# Mutations in a nanobody directed at a LysR substrate-binding domain

The target is a LysR substrate-binding domain-containing protein from Enterobacteriaceae.

Target sequence: MVIALPRDNPLATQPTLALEQLRDVAPILFPREVAPGLYELVYNSCLRAGIDMQRAWQSSEISSSLSMVNAGFGFALVPQSMTCIQQPNVSYHPLSGAPLKTDIAIAW

Starting nanobody, numbered sequentially like the target: QVQLQESGGGLVQPGGSLRLSCIASGRTDEIYSEGWFRQVPGKERTFVSGINARLGKKYYVNSVKGRFTISRDRAKNTVYLQMNSLKPEDTAVYYCAAELAPPFEHYWGQGTQVTVSS

A model of the two together, with the target as the first chain:
Amino acid sequence: MVIALPRDNPLATQPTLALEQLRDVAPILFPREVAPGLYELVYNSCLRAGIDMQRAWQSSEISSSLSMVNAGFGFALVPQSMTCIQQPNVSYHPLSGAPLKTDIAIAW
Amino acid sequence: QVQLQESGGGLVQPGGSLRLSCIASGRTDEIYSEGWFRQVPGKERTFVSGINARLGKKYYVNSVKGRFTISRDRAKNTVYLQMNSLKPEDTAVYYCAAELAPPFEHYWGQGTQVTVSS
């Protein structure tokens, strides 16, 4: 999982980011029914990082989350495979610290 | 602090057009992004279109590209959604939303009903 962030956000100058640095940026969530396992991982990871999930924006699908990042509504936590999708105002940032546990990453 | 008021909803036949307006008041100089979301009963409000207030760049969900156009009149603090070639699937309550600069605060309008029916 990587963080998708607007390029013009000051945090976008950092090569890696911790979720705790994004407490002042609105999270963007896709619908749970699209990918329940991925949704739970994203939601719980943000919640543990102290992000206010009650103020999250809702997308209609995962690709719409990147459009909302482009527009500057907030950040999205997306699979690393989506980093091949280039967008004009989206930068991708690996999470800082230790890699995610294998059982969390495999649960996709 | 930021108040958003939508207008322009209504009943229209398939293939018709509507123009939604969203007037912002309050801390409008702090708005970072503005956009439109829509909600059908029993579902969450989902993104339709947005505009980055700094860069002026416009974004659309795939289902409305080529049919909907977002625009902003900075002098009037108003964001518009021109909806052309309307389909029954576009029937929803449309909400204006704004995101302020960090720390983030986001605001919703009261919503305006759009109904596309034969």

All structures and binding outcomes here are computed predictions, and none comes from an experiment.

## The CDR3 loop and CDR1

Round 1 tests P103I in the nanobody's CDR3, where the proline makes no lasting contact with the target. Predicted binding is essentially unchanged, and the starting design remains the baseline. The isoleucine also finds no partner, so its added hydrophobic surface probably goes unused. Neighbouring binder F104 loses contact with target D24 at no apparent cost.

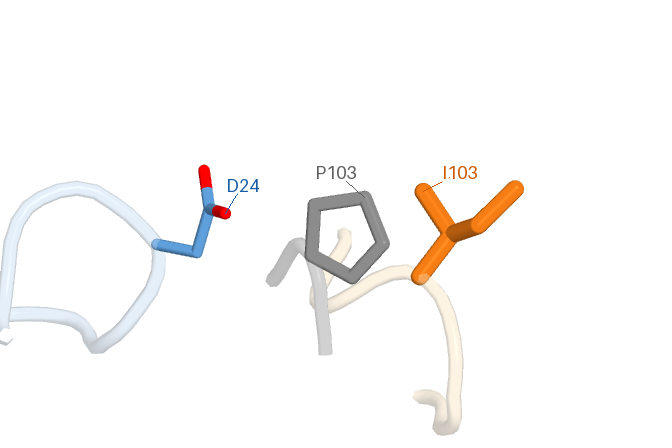
P103I near target D24, with the old side chain in gray, the new one in orange and the target in blue, as in all close-ups. Throughout, dashed lines are the polar contacts of just the one model drawn; the text follows the consensus of the predictions, so the two can differ.

Round 2 makes S33A in CDR1. The serine hydrogen-bonds to the backbone of target A71 and G72 and rests against target F73. The mutant is predicted to bind better and becomes the baseline. Alanine gives up the hydrogen bonding but sits against target G72 and F73. A methyl group may suit this close, largely nonpolar spot better than a hydroxyl, which must shed water to enter.

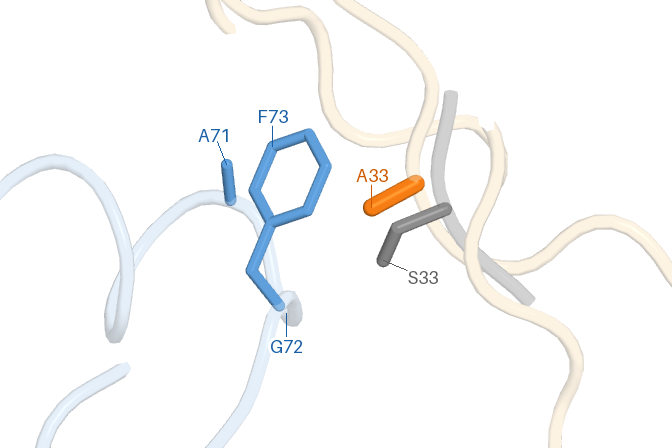
S33A with target A71, G72 and F73.

Round 3 combines Y32R in CDR1 with P103S and E105P in CDR3. Binder Y32 hydrogen-bonds to target D8 and lies against D8 and G72, while P103 grazes target D24 and E105 has no regular partner. Predicted binding is improved, and all three mutations are carried forward. R32 only brushes target D8, N9, A71 and G72, and S103 and P105 form no persistent contacts. Elsewhere, binder E99 gains a salt bridge to target R55, and binder F104 leaves target D24, V25 and A26. A rearranged CDR3 or a positive charge near target D8 could contribute, but no single mutation can be credited.

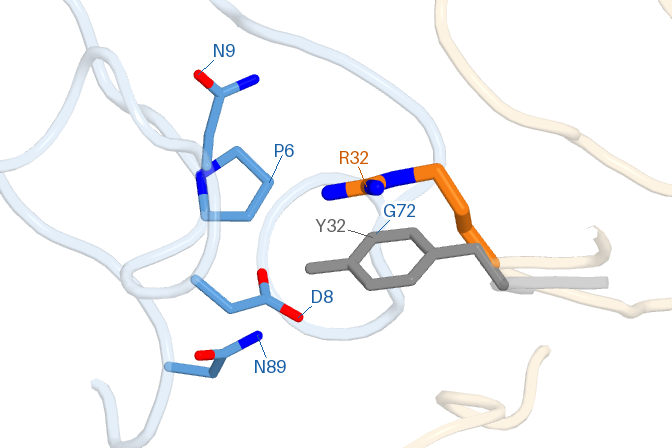
Y32R with target P6, D8, N9, G72 and N89.

## Residues facing target N70 to F73

Round 4 introduces N52D in CDR2, replacing an asparagine that hydrogen-bonds to the backbone of target N70 and A71 and lies against A71. This variant is predicted to bind far more weakly and is dropped. The aspartate keeps only marginal contact with those residues, and binder L55 loses target N89. The two side chains are similar in size, but aspartate cannot donate a hydrogen bond and probably brings an unwelcome negative charge up to the target's backbone carbonyls.

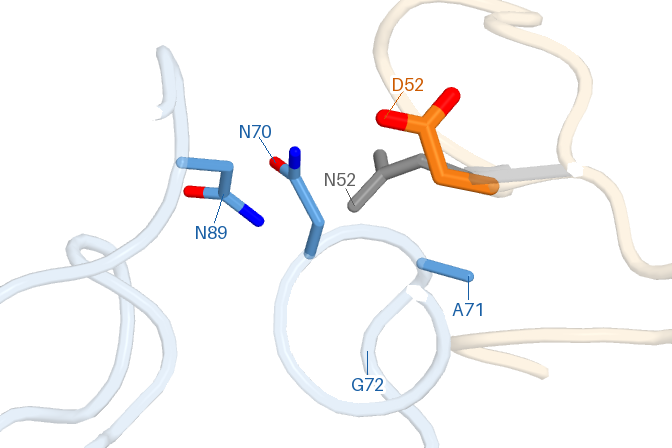
N52D with target N70, A71, G72 and N89.

In round 5, A33V enlarges the alanine that sits against target G72 and F73. Predicted binding is sharply reduced, so alanine stays. The variant cannot be placed reliably on the target, leaving no contacts to interpret. A likely explanation is that the space accommodates alanine or serine but not a branched side chain.

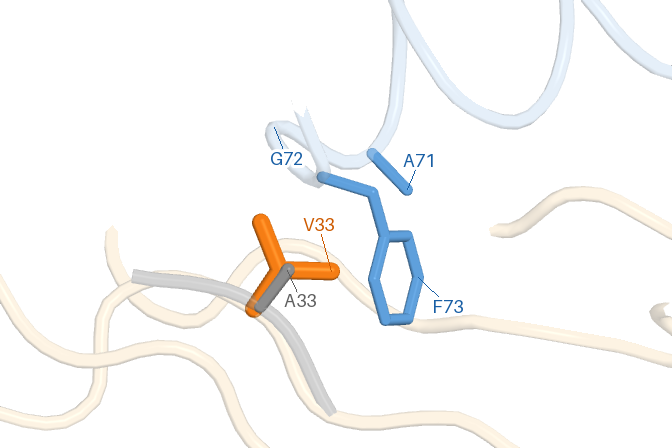
A33V laid onto the earlier design's pose, with target A71, G72 and F73.

Round 6 brings together G35E, L55E and E99S. Binder G35 lightly touches target F73, and binder L55 meets target N89. Binder E99 forms a salt bridge with target R55, hydrogen-bonds to target W57 and lies along W57 and F73. The combination is predicted to bind much worse and is discarded, with no dependable binding mode. A glutamate crowded against target F73 and the loss of the long side chain at binder position 99 are both plausible causes.

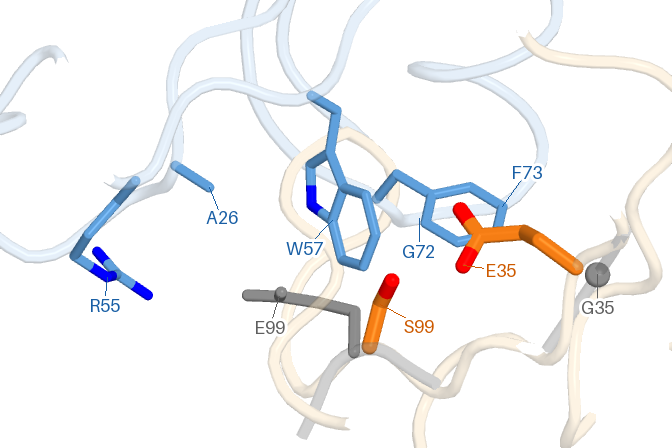
E99S and G35E laid onto the earlier design's pose, with target A26, R55, W57, G72 and F73.

Round 7 tests R32S, A33R and G50D. Binder R32 skims target D8, N9, A71 and G72, A33 rests on target G72 and F73, and G50 just reaches target A71 and F73. Predicted binding is greatly reduced, and the baseline stands. The position of the nanobody becomes uncertain. Large or charged groups at positions 33 and 50 may hold it away from the target, although the three effects cannot be separated.

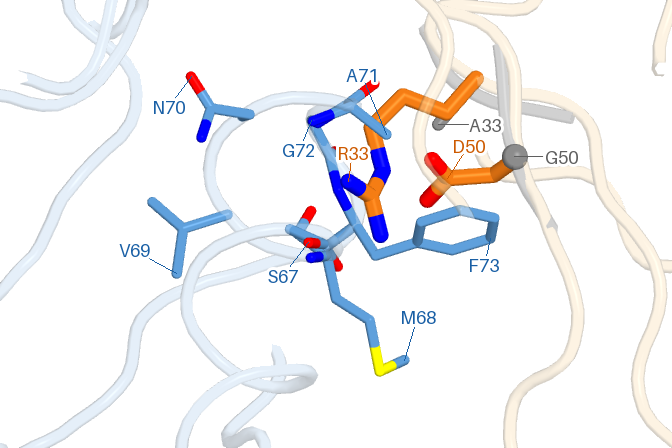
A33R and G50D laid onto the earlier design's pose, with target residues S67 through F73.

## CDR2 and CDR3 around the central patch

Round 8 makes Y59G, removing a CDR2 ring that lies across target S67, N70 and A71. The mutant is predicted to bind more tightly and becomes the baseline. Glycine has only slight contact with target S67 and A71, but binder F47 now reaches S67. Binder N52 trades its earlier backbone contacts for a hydrogen bond to target D8 and a backbone-to-backbone bond with target A71, while binder L55 leaves target N89. Removing the bulky ring may let the nanobody settle more favorably against this target helix.

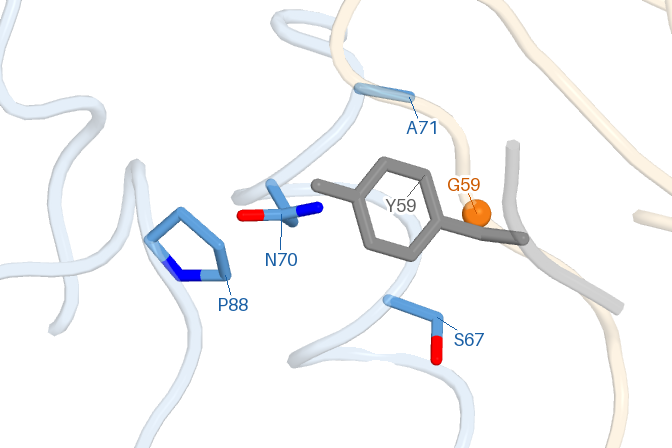
Y59G with target S67, N70, A71 and P88.

Round 9 tries F104K in CDR3, where the phenylalanine now only grazes target R55. Predicted binding stays about level, and the mutation is not kept. K104 hydrogen-bonds to target R55 through backbone, and binder S103 gains a hydrogen bond to target D24, while the salt bridge from binder R54 to target D8 disappears. These changes may offset one another, and the aromatic ring seems to contribute little.

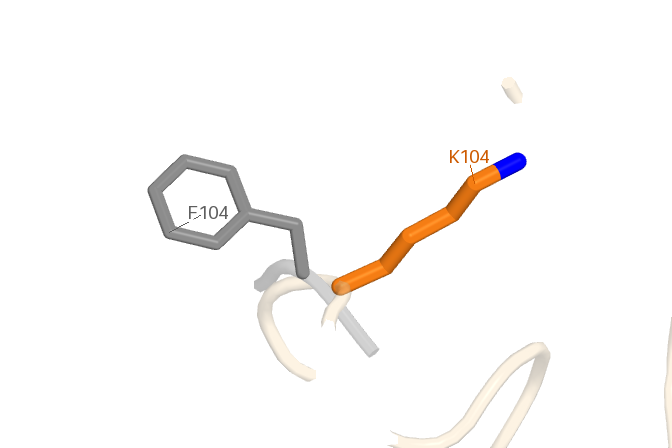
F104K, with no target residue close enough to be drawn.

Round 10 pairs N52T with H106P. Binder N52 bonds to target D8 and the A71 backbone, while binder H106 in CDR3 hydrogen-bonds to the backbone of target R55 and lies against R55 and W57. The pair is predicted to bind worse and is set aside. T52 retains only nonpolar contact with target A71, and P106 only with target W57. Binder F47 gains target A71 but loses its backbone bond to target Q58, and binder R54 and K57 lose target D8 and P88, respectively. The missing hydrogen bonds probably matter, though either mutation could be responsible.

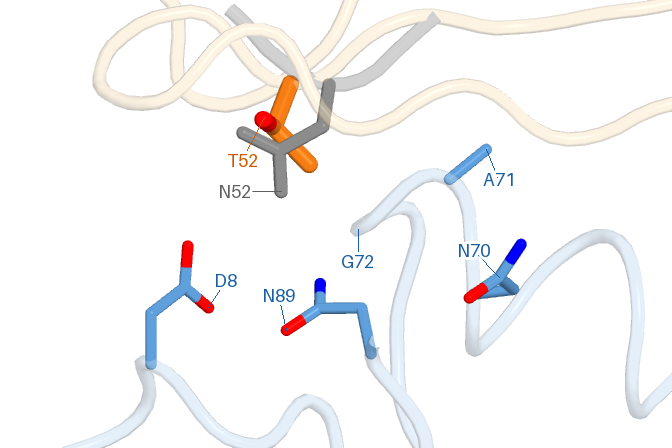
N52T with target D8, N70, A71, G72 and N89.

Round 11 applies K57Y and G59N in CDR2. Binder K57 lies along target N70, P88 and N89, and G59 is in faint contact with target S67 and A71. Predicted binding is about the same, so neither is adopted. Y57 keeps target P88 and N89, while N59 contacts target S67, N70 and A71 and hydrogen-bonds to N70. Several changes from round 8 reverse: binder F47 leaves target S67, N52 swaps its newer bonds for the earlier type of bond to the A71 backbone, and L55 regains target N89. The new contacts may simply compensate for those displaced.

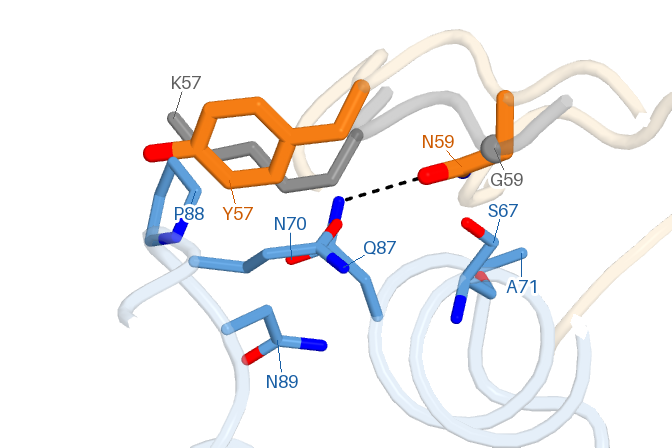
K57Y and G59N with target S67, N70, A71, Q87, P88 and N89.

In round 12, E99Q neutralizes the CDR3 glutamate that pairs with target R55, hydrogen-bonds to target W57 and contacts W57 and F73. Predicted binding is effectively unchanged, and the baseline is retained. Glutamine preserves the interactions with target W57 but loses R55 and F73, and binder R54 again loses its salt bridge to target D8. Neither salt bridge appears essential.

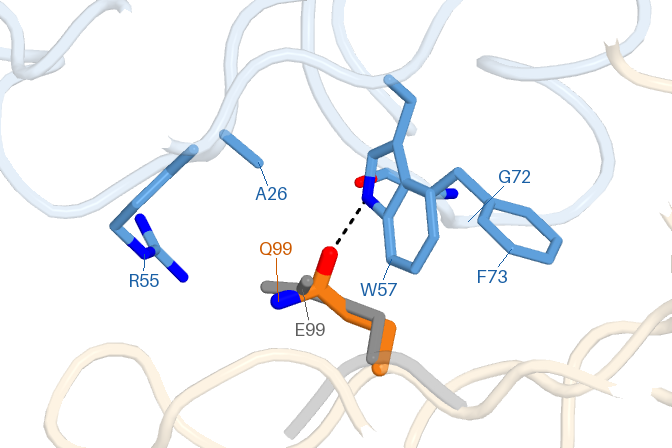
E99Q with target A26, R55, W57, G72 and F73.

Round 13 combines E34V, N52W and H106P. Binder E34 lies at the fringe of target F73, N52 bonds to target D8 and A71, and H106 engages target R55 and W57. The variant is predicted to bind far worse and is rejected. No reliable complex emerges. Tryptophan may be too large for the site beside target A71, and proline would again remove the histidine's hydrogen bond, but the individual costs are unknown.

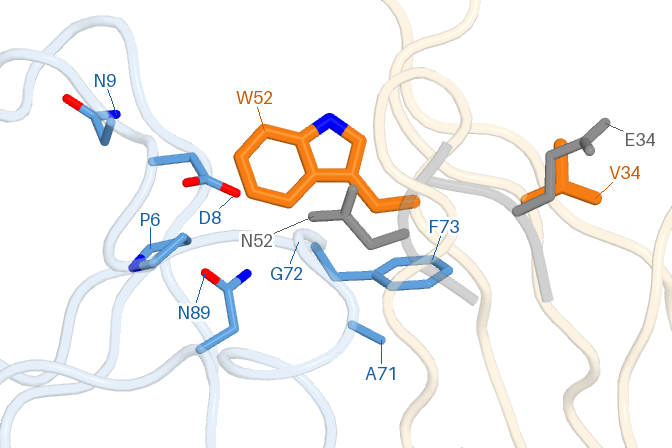
N52W and E34V with target P6, D8, N9, A71, G72, F73 and N89.

Round 14 introduces K57Q and E99R. Binder K57 contacts target N70, P88 and N89, while E99 interacts with target R55, W57 and F73. Predicted binding is improved, and both mutations enter the baseline. Q57 keeps the lysine's partners. R99 gives up the salt bridge and the hydrogen bond to target W57, but lies against W57 and F73 and hydrogen-bonds to the backbone of target G72. Arginine is well suited to aromatic faces and backbone carbonyls, making it a plausible contributor, although it is not tested alone.

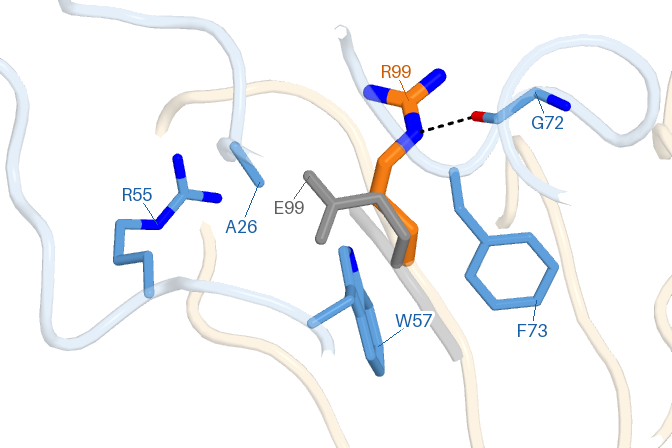
E99R with target A26, R55, W57, G72 and F73.

Round 15 makes Q57E at the binder position facing target N70, P88 and N89. There is no appreciable change in predicted binding, so glutamine stays. Glutamate touches the same residues, suggesting that this site is fairly indifferent to charge.

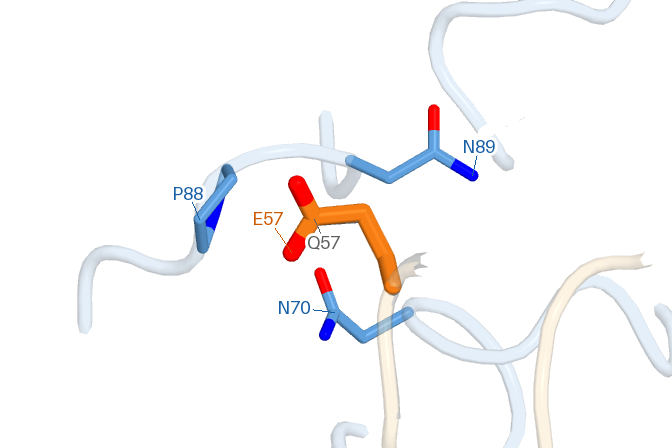
Q57E with target N70, P88 and N89.

## Residues facing target A71 to F73 and D8

Round 16 tests A33L and L55I. Binder A33 sits against target G72 and F73, and binder L55 now rests on target D8. The pair is predicted to bind much more weakly and is not retained. L33 keeps the alanine's partners, while I55 only brushes target D8 and N89. Binder N52 loses its bond to D8 and its close fit with target A71, bonding to that residue's backbone in a different way. New hydrogen bonds from binder R99 to target F73 and binder P102 to target R55 evidently do not compensate. Given the valine result, leucine may be wedging the surfaces apart, though L55I could also contribute.

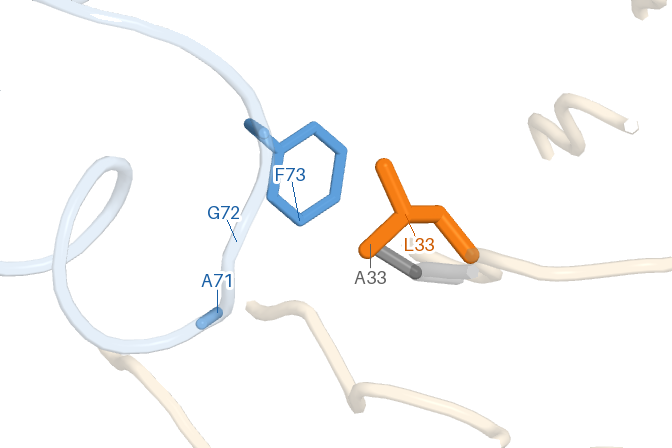
A33L with target A71, G72 and F73.

Round 17 combines A33L, G50A and L55F. The original binder residues contact target G72 and F73, graze target A71 and F73, and rest on target D8, respectively. Predicted binding falls steeply, and the baseline is kept. The modelled placement is too uncertain to assign contacts. All three mutations add bulk, so crowding is a reasonable inference, but the cost of G50A itself is unresolved.

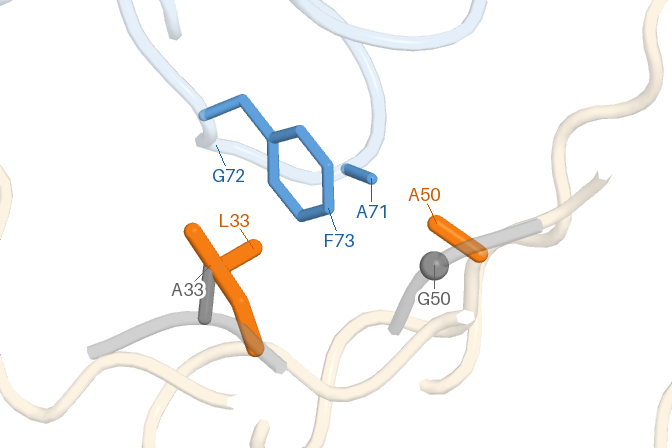
A33L and G50A with target A71, G72 and F73.

Round 18 makes I51P and R99S. Binder I51 in CDR2 lightly touches target A71 and F73, while R99 lies against target W57 and F73 and bonds to the G72 backbone. This variant is predicted to bind far worse and is discarded. P51 only skims target A71, and S99 scarcely reaches target W57. Binder N52 loses its hydrogen bonds and Q57 loses target N70, although S103 gains a backbone hydrogen bond to target R55. Serine is probably too short to cover the aromatic residues, and proline may distort the strand leading to N52.

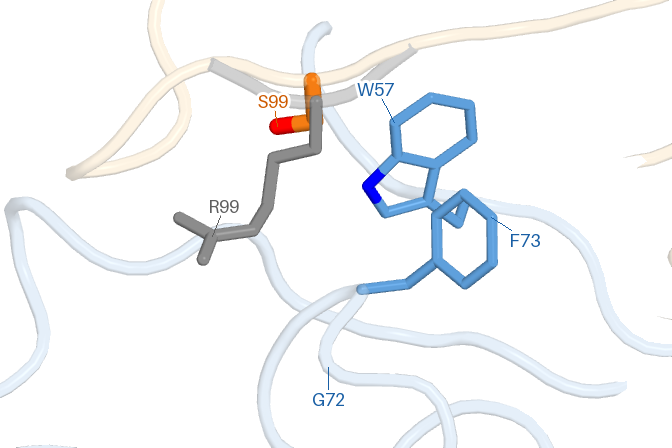
R99S with target W57, G72 and F73.

Round 19 pairs G50E with L55N, replacing the glycine close to target A71 and F73 and the leucine against target D8. Predicted binding is severely reduced, and both mutations are dropped. No trustworthy arrangement on the target is found. Glutamate may lack both room and a charge partner at position 50, although an effect of L55N cannot be excluded.

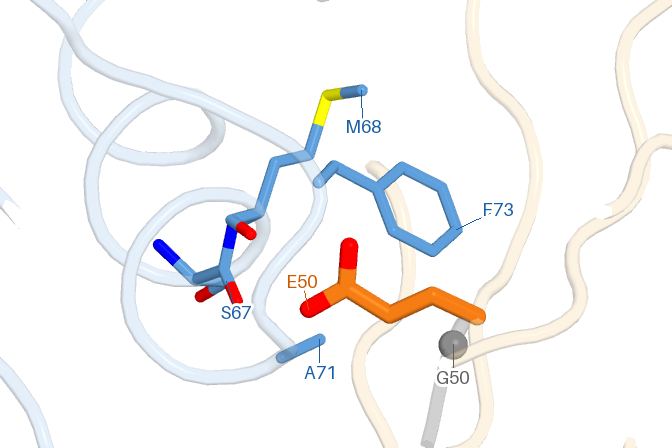
G50E with target S67, M68, A71 and F73.

## What the predictions favor at this target

The best design is the baseline from round 14, carrying Y32R, S33A, K57Q, Y59G, E99R, P103S and E105P. It is predicted to bind far better than the starting nanobody, with a confidently modelled interface.

Final sequence: QVQLQESGGGLVQPGGSLRLSCIASGRTDEIRAEGWFRQVPGKERTFVSGINARLGQKGYVNSVKGRFTISRDRAKNTVYLQMNSLKPEDTAVYYCAARLAPSFPHYWGQGTQVTVSS

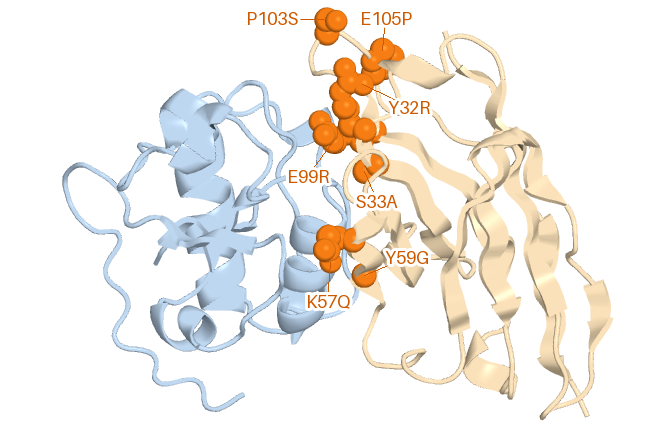
The whole final complex, with the target in pale blue, the binder in pale orange and side chains that differ from the start as orange spheres.

The modelled interface centres on target W57, M68 and F73 and the exposed backbone around target A71 and G72. Binder F37, F47, A97 and W108 cover the hydrophobic patch, and F47 also makes a backbone bond to target Q58. Binder K58, Y60 and N62 add hydrogen bonds to target N70, S67, E61 and S63. None of these binder residues is mutated, so their importance is inferred from contacts alone.

The predictions favor alanine at binder position 33, asparagine at 52 for hydrogen bonding near target A71 and D8, and glycine over tyrosine at 59. At 99 they favor a long side chain against target W57, with glutamate and glutamine comparable and arginine present in the best design. Binder positions 57, 103 and 104 appear tolerant.

The clearest changes to avoid are valine at binder position 33 and aspartate at 52, each strongly unfavorable alone in the predictions. Evidence from combined mutations also argues against other large residues at 33, replacing glycine at 35 or 50, serine at 99, and proline at 51 or 106. Overall, the predictions favor small side chains where the nanobody approaches target A71 to F73, with aromatic or long side chains covering the hydrophobic patch.